# Minibinder mutations against a DUF2267 domain-containing protein

The target is a DUF2267 domain-containing protein from Alphaproteobacteria.

Target sequence: MTVPREYKHSAEDFYAFLKDAQQAAMLQTSHQTYTMVDSVLQVFRRRLTPAQVLEFAGVLPPCLRALFVENWRPEPVLPFGPRADLTREVQSVRSQHNLSPDDAITAVANALHLNVDRTAFADVLTKMPEGSAAYWAESQP

Starting minibinder sequence: MRGLSLEELKRAFFRAAFEGDAERIEEVKREFERRFARGEEESLDAALFYFALFGDREPLERALERWARRRAQ

A model of the two together, with the target as the first chain:
């Protein structure tokens, strides 16, 4: 047995994802972009039951899957609420050095749709709480 | 592998992966599995790492069940 295919290309896939997210958010560095991505993922994760976390993680590429579950501990599920409140929550994660813009959630959503199987992603969202599809909605032209 | 901390076991994985040492990767995987089966590793961190790398949900699901039970007491 050799190293699974996923890991052989995983760094390249993550790099491509970060590039897409960086462009979408118009951020200056990959570090700023990484922090934004982590924050957007964390805020979404707070709305999921443990079973839903595992289902959603399953459609992510390995590096994003690892980031999505890193240091995760199950906590009481939060409601989605208005997008403006979700955005403020994203911007408040590790408030020091968090440069997530007002459109951070949409920027990360755009990057995800470019970097996951779109059919699998749409399917997994049907298993997530109400509001999940709206959270990950792509920007409109 | 049996005497390694979780962090040392993680480093062993990454070293083996960079070197392309498939046998050593399998040894790391088996050590996680041995610890889970014998109850010697019950932390969510270990189960999360194993899931993220190897894609196997079962140890993590069991760890989550134990977590939920302890909080319900």
């Amino acid at each position: 047995m050799t190293v699974p295919r996923e890991y052989k290309h995983s760094a390249e896939d993550f790099y491509a994802f970060l590039k897409d997210a960086q462009q979408a958010a118009m951020l200056q560095t990959s570090h700023q972009t990484y922090t934004m991505v982590d924050s957007v993922l964390q805020v979404f994760r707070r709305r999921l039951t443990p079973a839903q976390v595992l289902e959603f993680a399953g459609v992510l590429p390995p590096c994003l899957r690892a980031l999505f579950v890193e240091n995760w501990r199950p906590e009481p599920v939060l409601p989605f609420g208005p997008r403006a409140d979700l955005t403020r929550e994203v911007q408040s994660v590790r408030s020091q050095h968090n440069l997530s813009p007002d459109d951070a959630i949409t920027a990360v959503a755009n990057a995800l749709h470019l970097n996951v199987d779109r059919t699998a992603f749409a399917d997994v969202l049907t298993k997530m709480p109400e509001g999940s599809a709206a959270y990950w909605a792509e920007s409109q032209p | 592998m049996r005497g390694l901390s979780l962090e040392e076991l993680k480093r062993a994985f990454f070293r083996a992966a960079f070197e392309g040492d498939a046998e050593r990767i399998e040894e790391v995987k088996r050590e996680f599995e041995r610890r889970f089966a014998r109850g010697e590793e019950e932390s969510l961190d270990a189960a999360l790492f194993y899931f993220a790398l190897f894609g196997d949900r079962e140890p993590l699901e069991r760890a989550l069940e134990r977590w939920a039970r302890r909080r319900a007491q």

All structures and binding effects here are computed estimates that only experiments could confirm.

Mutant 1. The short version for Ala22Gln: likely no change in binding. In the starting design, which is the first parent sequence, Ala22 in the binder's second helix rests against target Met1 and Thr2. Glutamine is longer and can form hydrogen bonds, but here it finds no partner and only grazes Thr2. Losing a small contact at the very end of the target chain seems to cost little. Ala22 stays.

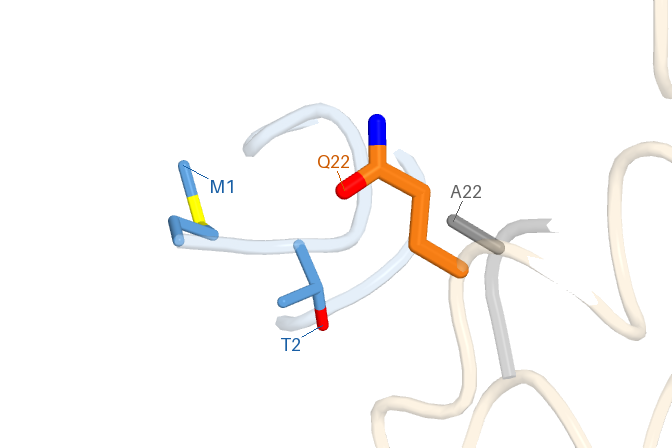
Ala22Gln beside target Met1 and Thr2, with the old side chain in gray, the new one in orange and target residues in blue. Only one of the repeated predictions is pictured each time, with dashes for its possible hydrogen bonds; a bond that most other predictions lack is treated as absent in the text.

Mutant 2. Introduced into the parent sequence, Leu64Gln produces a predicted loss in binding. Leu64, in the binder's fourth helix, lies against Trp72 and Pro74 in a target loop. Both rings offer nonpolar surfaces that suit leucine, and a polar amide is probably a poor substitute. The mutant has no reliable modelled pose, so its new contacts are unknown. Leu64 is kept.

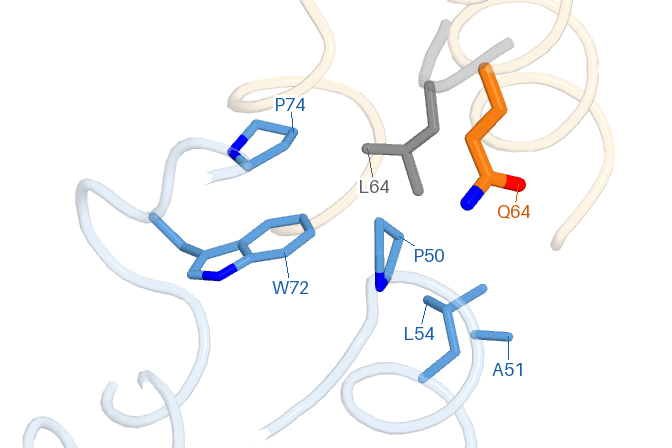
Leu64Gln with target Pro50, Ala51, Leu54, Trp72 and Pro74.

Mutant 3. The complex formed by the target and the binder bearing Arg57Thr is likely looser than with the parent sequence. Arg57 does two jobs from the fourth helix: it packs against target Leu54 and forms a salt bridge with target Glu55. Threonine is uncharged and much shorter, so it cannot make the salt bridge and may miss the leucine too. This is an inference, since the mutant cannot be placed with confidence. Arg57 remains.

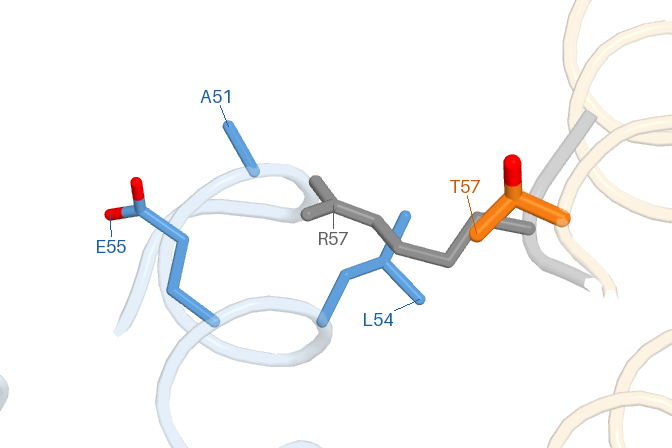
Arg57Thr near target Ala51, Leu54 and Glu55.

Mutant 4. The Leu64Trp variant is predicted to show weaker binding than the parent sequence. Tryptophan preserves the hydrophobic character of the side chain facing target Trp72 and Pro74, but adds a large, rigid double ring. No dependable pose emerges. Taken with the glutamine result, this suggests that the site selects for size and shape as well as hydrophobicity. The mutation is dropped.

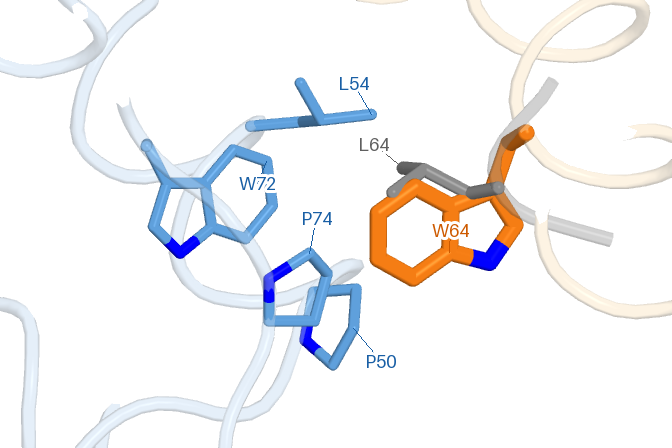
Leu64Trp among target Pro50, Leu54, Trp72 and Pro74.

Mutant 5. The short version for Glu61Val: likely worse binding. Glu61, in the binder's fourth helix, packs against target Leu54. Valine might look like a better neighbor for a leucine, yet the mutant's placement is uncertain and the parent's contact does not explain the loss. Valine's shorter reach or lower preference for helices could be responsible. The parent sequence keeps Glu61.

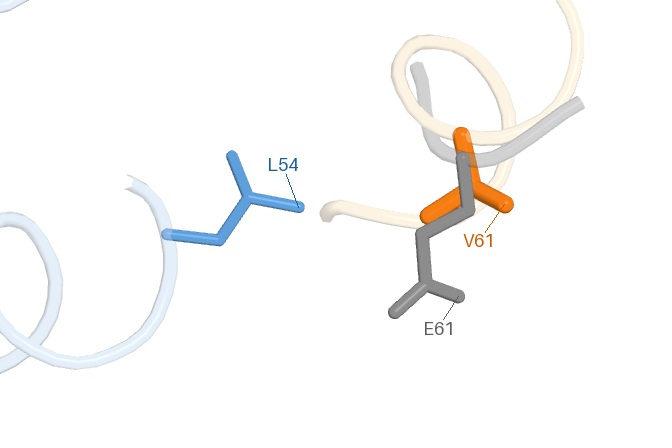
Glu61Val next to target Leu54.

Mutant 6. Putting Leu44Glu into the parent sequence is predicted to reduce binding. Leu44, in the third helix, packs against target Arg73, while neighboring Asp45 on the binder forms a salt bridge with the same arginine. Glutamate could in principle pair with it too, but the model gives no trustworthy pose. Arg73 may be better served by one acidic partner and one nonpolar partner than by two adjacent acids. Leu44 is retained.

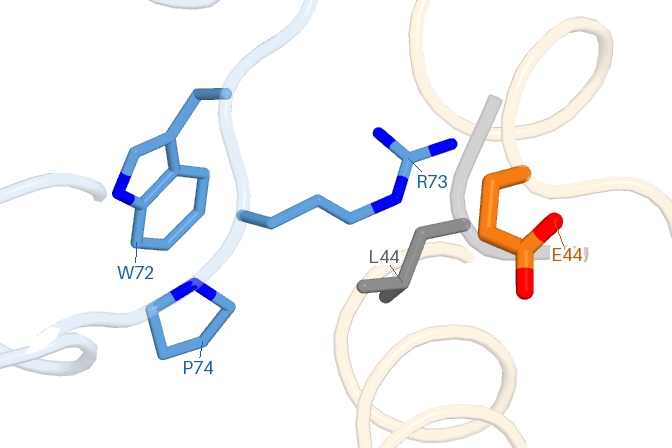
Leu44Glu alongside target Trp72, Arg73 and Pro74.

Mutant 7. With Trp67Leu, the complex is likely no different in strength from that of the parent sequence. Trp67, toward the end of the fourth helix, covers target Arg73 and Pro74. Leucine keeps the proline contact but gives up the arginine, and binder Glu61 also loses its packing against target Leu54. A medium-sized hydrophobic side chain on Pro74 appears to be enough here. With nothing gained, Trp67 stays.

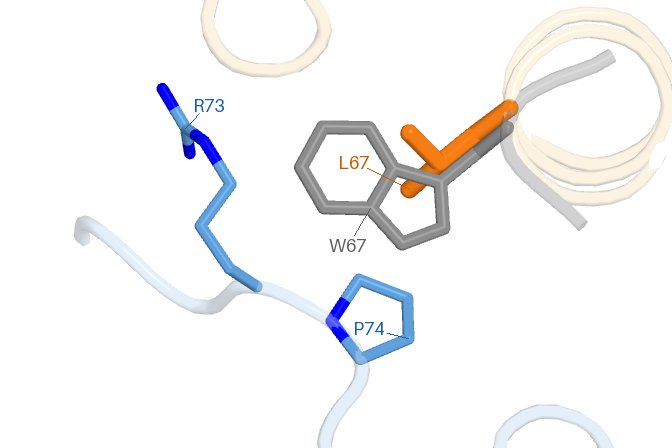
Trp67Leu with target Arg73 and Pro74.

Mutant 8. The Ala52Glu variant is expected to bind more weakly than the parent sequence. Ala52, in the third helix, sits close enough to the target for its backbone to hydrogen bond to Arg65 while it packs against Ala66. Such a close approach probably leaves little room for a long, charged side chain, even with an arginine nearby. The mutant has no well-defined pose in which to check this, and it is not carried forward.

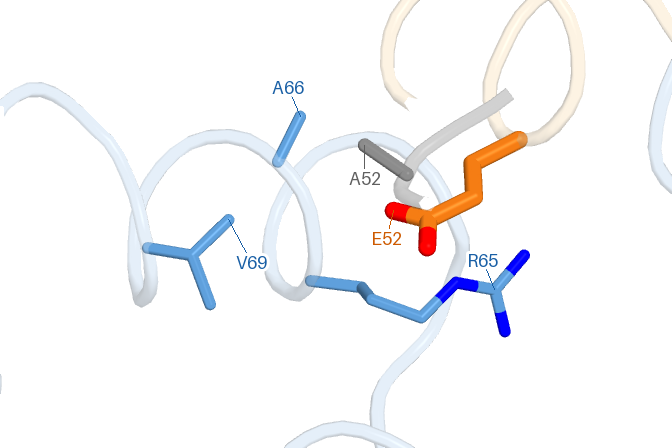
Ala52Glu near target Arg65, Ala66 and Val69.

Mutant 9. The short version for Ala22Gly together with Leu64Phe: likely worse binding. Glycine removes the methyl group at the contact with target Met1 and Thr2 and makes a helix more flexible. Phenylalanine puts a flat ring where leucine meets target Trp72 and Pro74. The double mutant cannot be positioned reliably, and this result alone does not tell which mutation is responsible. Neither is kept.

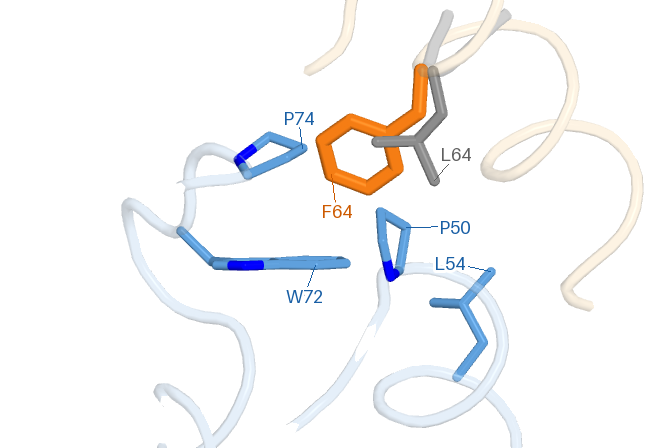
Leu64Phe, one of the two mutations, with target Pro50, Leu54, Trp72 and Pro74.

Mutant 10. Introduced into the parent sequence, Trp67Ala produces an expected loss in binding. Alanine leaves only a methyl group where tryptophan spans target Arg73 and Pro74, and the pose becomes uncertain. The comparison with Trp67Leu is useful: leucine still reaches Pro74 and is tolerated, whereas alanine is probably too short. The position seems to need some hydrophobic bulk, though not necessarily an aromatic ring. Trp67 remains.

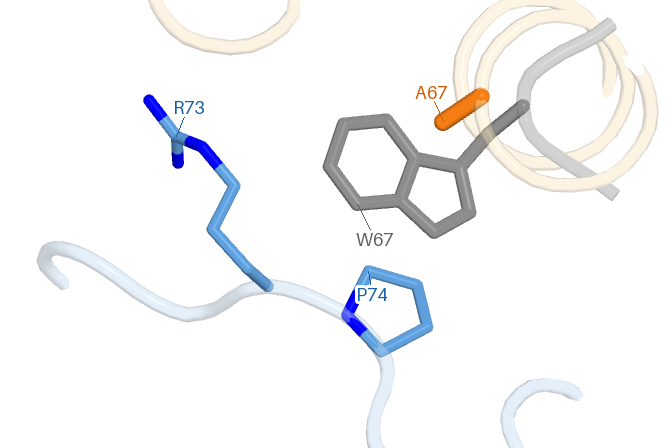
Trp67Ala beside target Arg73 and Pro74.

Mutant 11. The complex with the binder bearing both Ala17Asn and Leu60Phe is likely looser than with the parent sequence. Ala17, in the first helix, only brushes target Val3, and Leu60, in the fourth, packs against target Leu54. Asparagine is polar and less favorable in a helix, while phenylalanine may crowd a spot shared with binder Phe51, Arg57 and Glu61. No convincing pose is found, and the two effects cannot be separated. Both mutations are discarded.

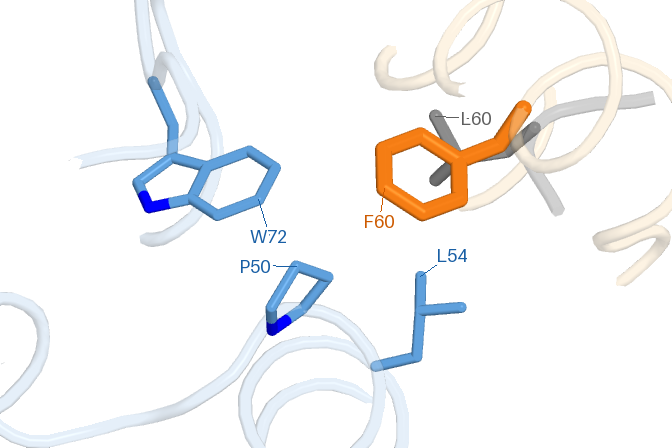
Leu60Phe, one of the paired mutations, near target Pro50, Leu54 and Trp72.

Mutant 12. The single Leu64Phe variant is predicted to show weaker binding than the parent sequence. It again lacks a reliable pose, so this mutation could account for the loss in mutant 9 without any effect from Ala22Gly. Glutamine, tryptophan and phenylalanine all fare worse than leucine opposite target Trp72 and Pro74. The simplest reading is that the site prefers a compact aliphatic side chain. Leu64 stays.

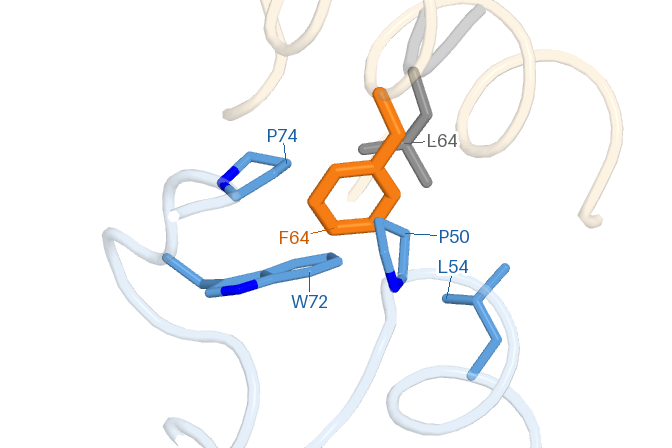
Leu64Phe laid onto the parent's pose, with target Pro50, Leu54, Trp72 and Pro74.

Mutant 13. The short version for Phe51Asp: likely worse binding. Phe51, in the third helix, packs against target Leu54, Ala57 and Arg65. Aspartate cannot cover that largely nonpolar surface, and burying its charge would be costly. Any attraction to Arg65 apparently fails to compensate, although the mutant's position is too uncertain to inspect. Phe51 is kept.

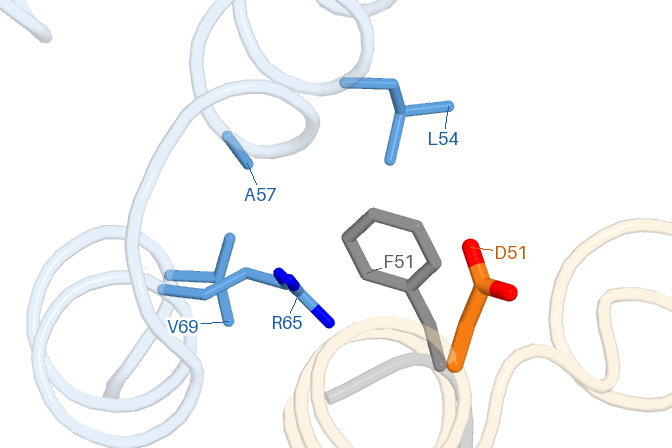
Phe51Asp among target Leu54, Ala57, Arg65 and Val69.

Mutant 14. Introduced into the parent sequence, Phe54Ile produces a large predicted gain in binding. Binder Phe54, in the third helix, makes only glancing contact with target Tyr7, and the isoleucine makes equally little with target Arg65, so the local contacts do not explain the gain. The larger change is a shift in the binder's pose. In the first helix, Phe13 now packs against target Cys63 and Ala66, and Phe14 against Ala66, while binder Ile25 leaves target Val3. The smaller side chain may let the binder settle so that these two rings reach a nonpolar patch on a target helix. This mutant becomes the parent sequence.

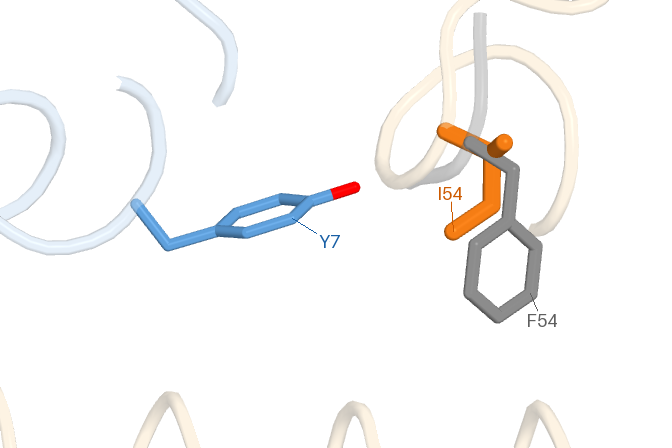
Phe54Ile with target Tyr7.

Mutant 15. With Ala22Gln added to the new parent sequence, the complex is likely tighter. In the shifted pose, binder Ala22 is only just in contact with target Ala11. Glutamine reaches farther, hydrogen bonding to the backbone of target Tyr7, Ser10 and Ala11, making another hydrogen bond to Ser10, and packing against Lys8 and Ala11. The same mutation is neutral in mutant 1, where it lies by Thr2. The likely difference is that its amide, which can both donate and accept hydrogen bonds, now faces suitable partners. Gln22 joins Ile54 in the parent sequence.

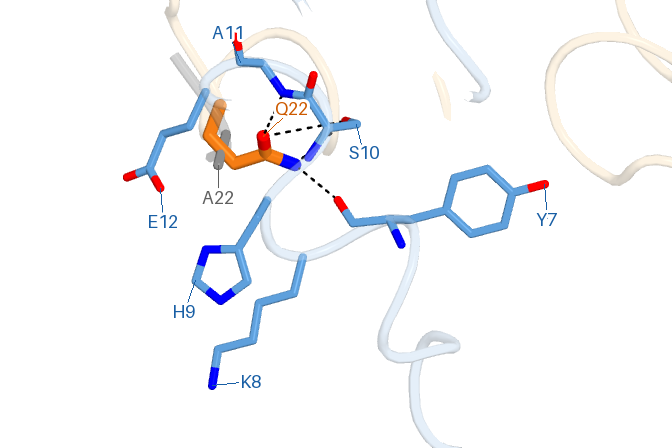
Ala22Gln beside the target stretch from Tyr7 to Glu12, including Ser10 and Ala11.

Mutant 16. The variant combining Phe18Met and Ala52Gly is expected to show stronger binding than the parent sequence. In the first helix, Met18 packs against the same target residues as Phe18 does: Leu18, Ser30, His31 and Tyr34. Its flexible chain may fit them more comfortably than a rigid ring. Gly52 keeps the backbone hydrogen bond to target Arg65 but loses the packing against Ala66. Its tolerance, like the loss with glutamate, is consistent with a cramped site. Elsewhere, binder Lys10 gains packing against target Glu70, binder Phe14 against Tyr34, and binder Leu48 against Asn71, while binder Lys29 leaves target Tyr7. Neither mutation is tested alone, so the gain belongs to the pair, and both are carried forward.

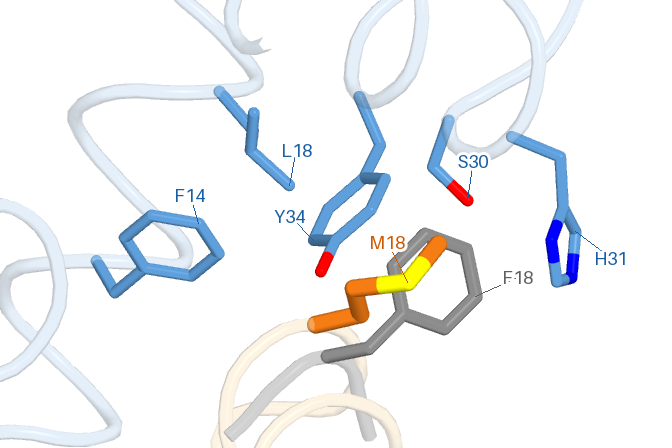
Phe18Met, one of the two mutations, with target Phe14, Leu18, Ser30, His31 and Tyr34.

The best design overall is mutant 16, which differs from the start by Phe18Met, Ala22Gln, Ala52Gly and Phe54Ile. It is predicted to bind far better than the starting design, and its interface is modelled with confidence.

Final minibinder sequence: MRGLSLEELKRAFFRAAMEGDQERIEEVKREFERRFARGEEESLDAALFYFGLIGDREPLERALERWARRRAQ

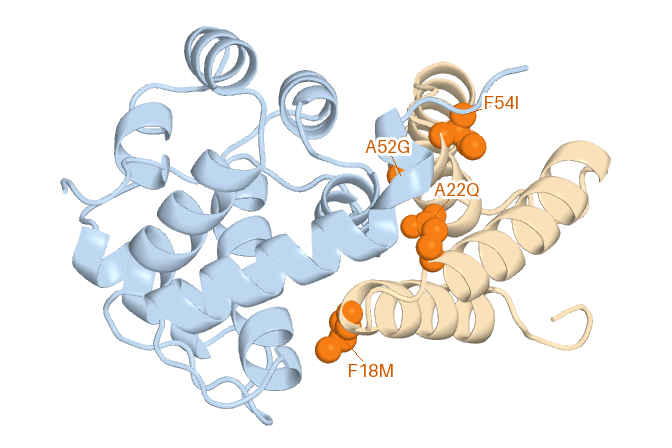
The whole final complex, with the target in pale blue, the binder in pale orange and the side chains that differ from the start as orange spheres.

Against this target, the predictions favor a binder that brings its first helix into the interface along with the third and fourth. In the final model, binder Phe13, Phe14, Ala17 and Met18 lay nonpolar side chains over a surface that includes target Phe14, Leu18, Tyr34, Cys63, Ala66 and Leu67. This arrangement follows the pose shift that comes with isoleucine in place of phenylalanine at binder position 54. In that pose, position 22 is best served by a glutamine that can hydrogen bond to target Tyr7, Ser10 and Ala11.

On the third and fourth helices, the predictions favor a large hydrophobic residue at 51, a very small one at 52, leucine at 44 and 64, and leucine or tryptophan at 67. Charged residues pair with the target at specific places: binder Arg57 with Glu55, Asp45 with Arg73, and Lys10 with Glu70, although only Arg57 is tested by mutation. The changes to avoid, all assessed on the starting design, are acidic residues at 44, 51 or 52, glutamine or aromatic rings at 64, and shortening to threonine at 57, valine at 61 or alanine at 67.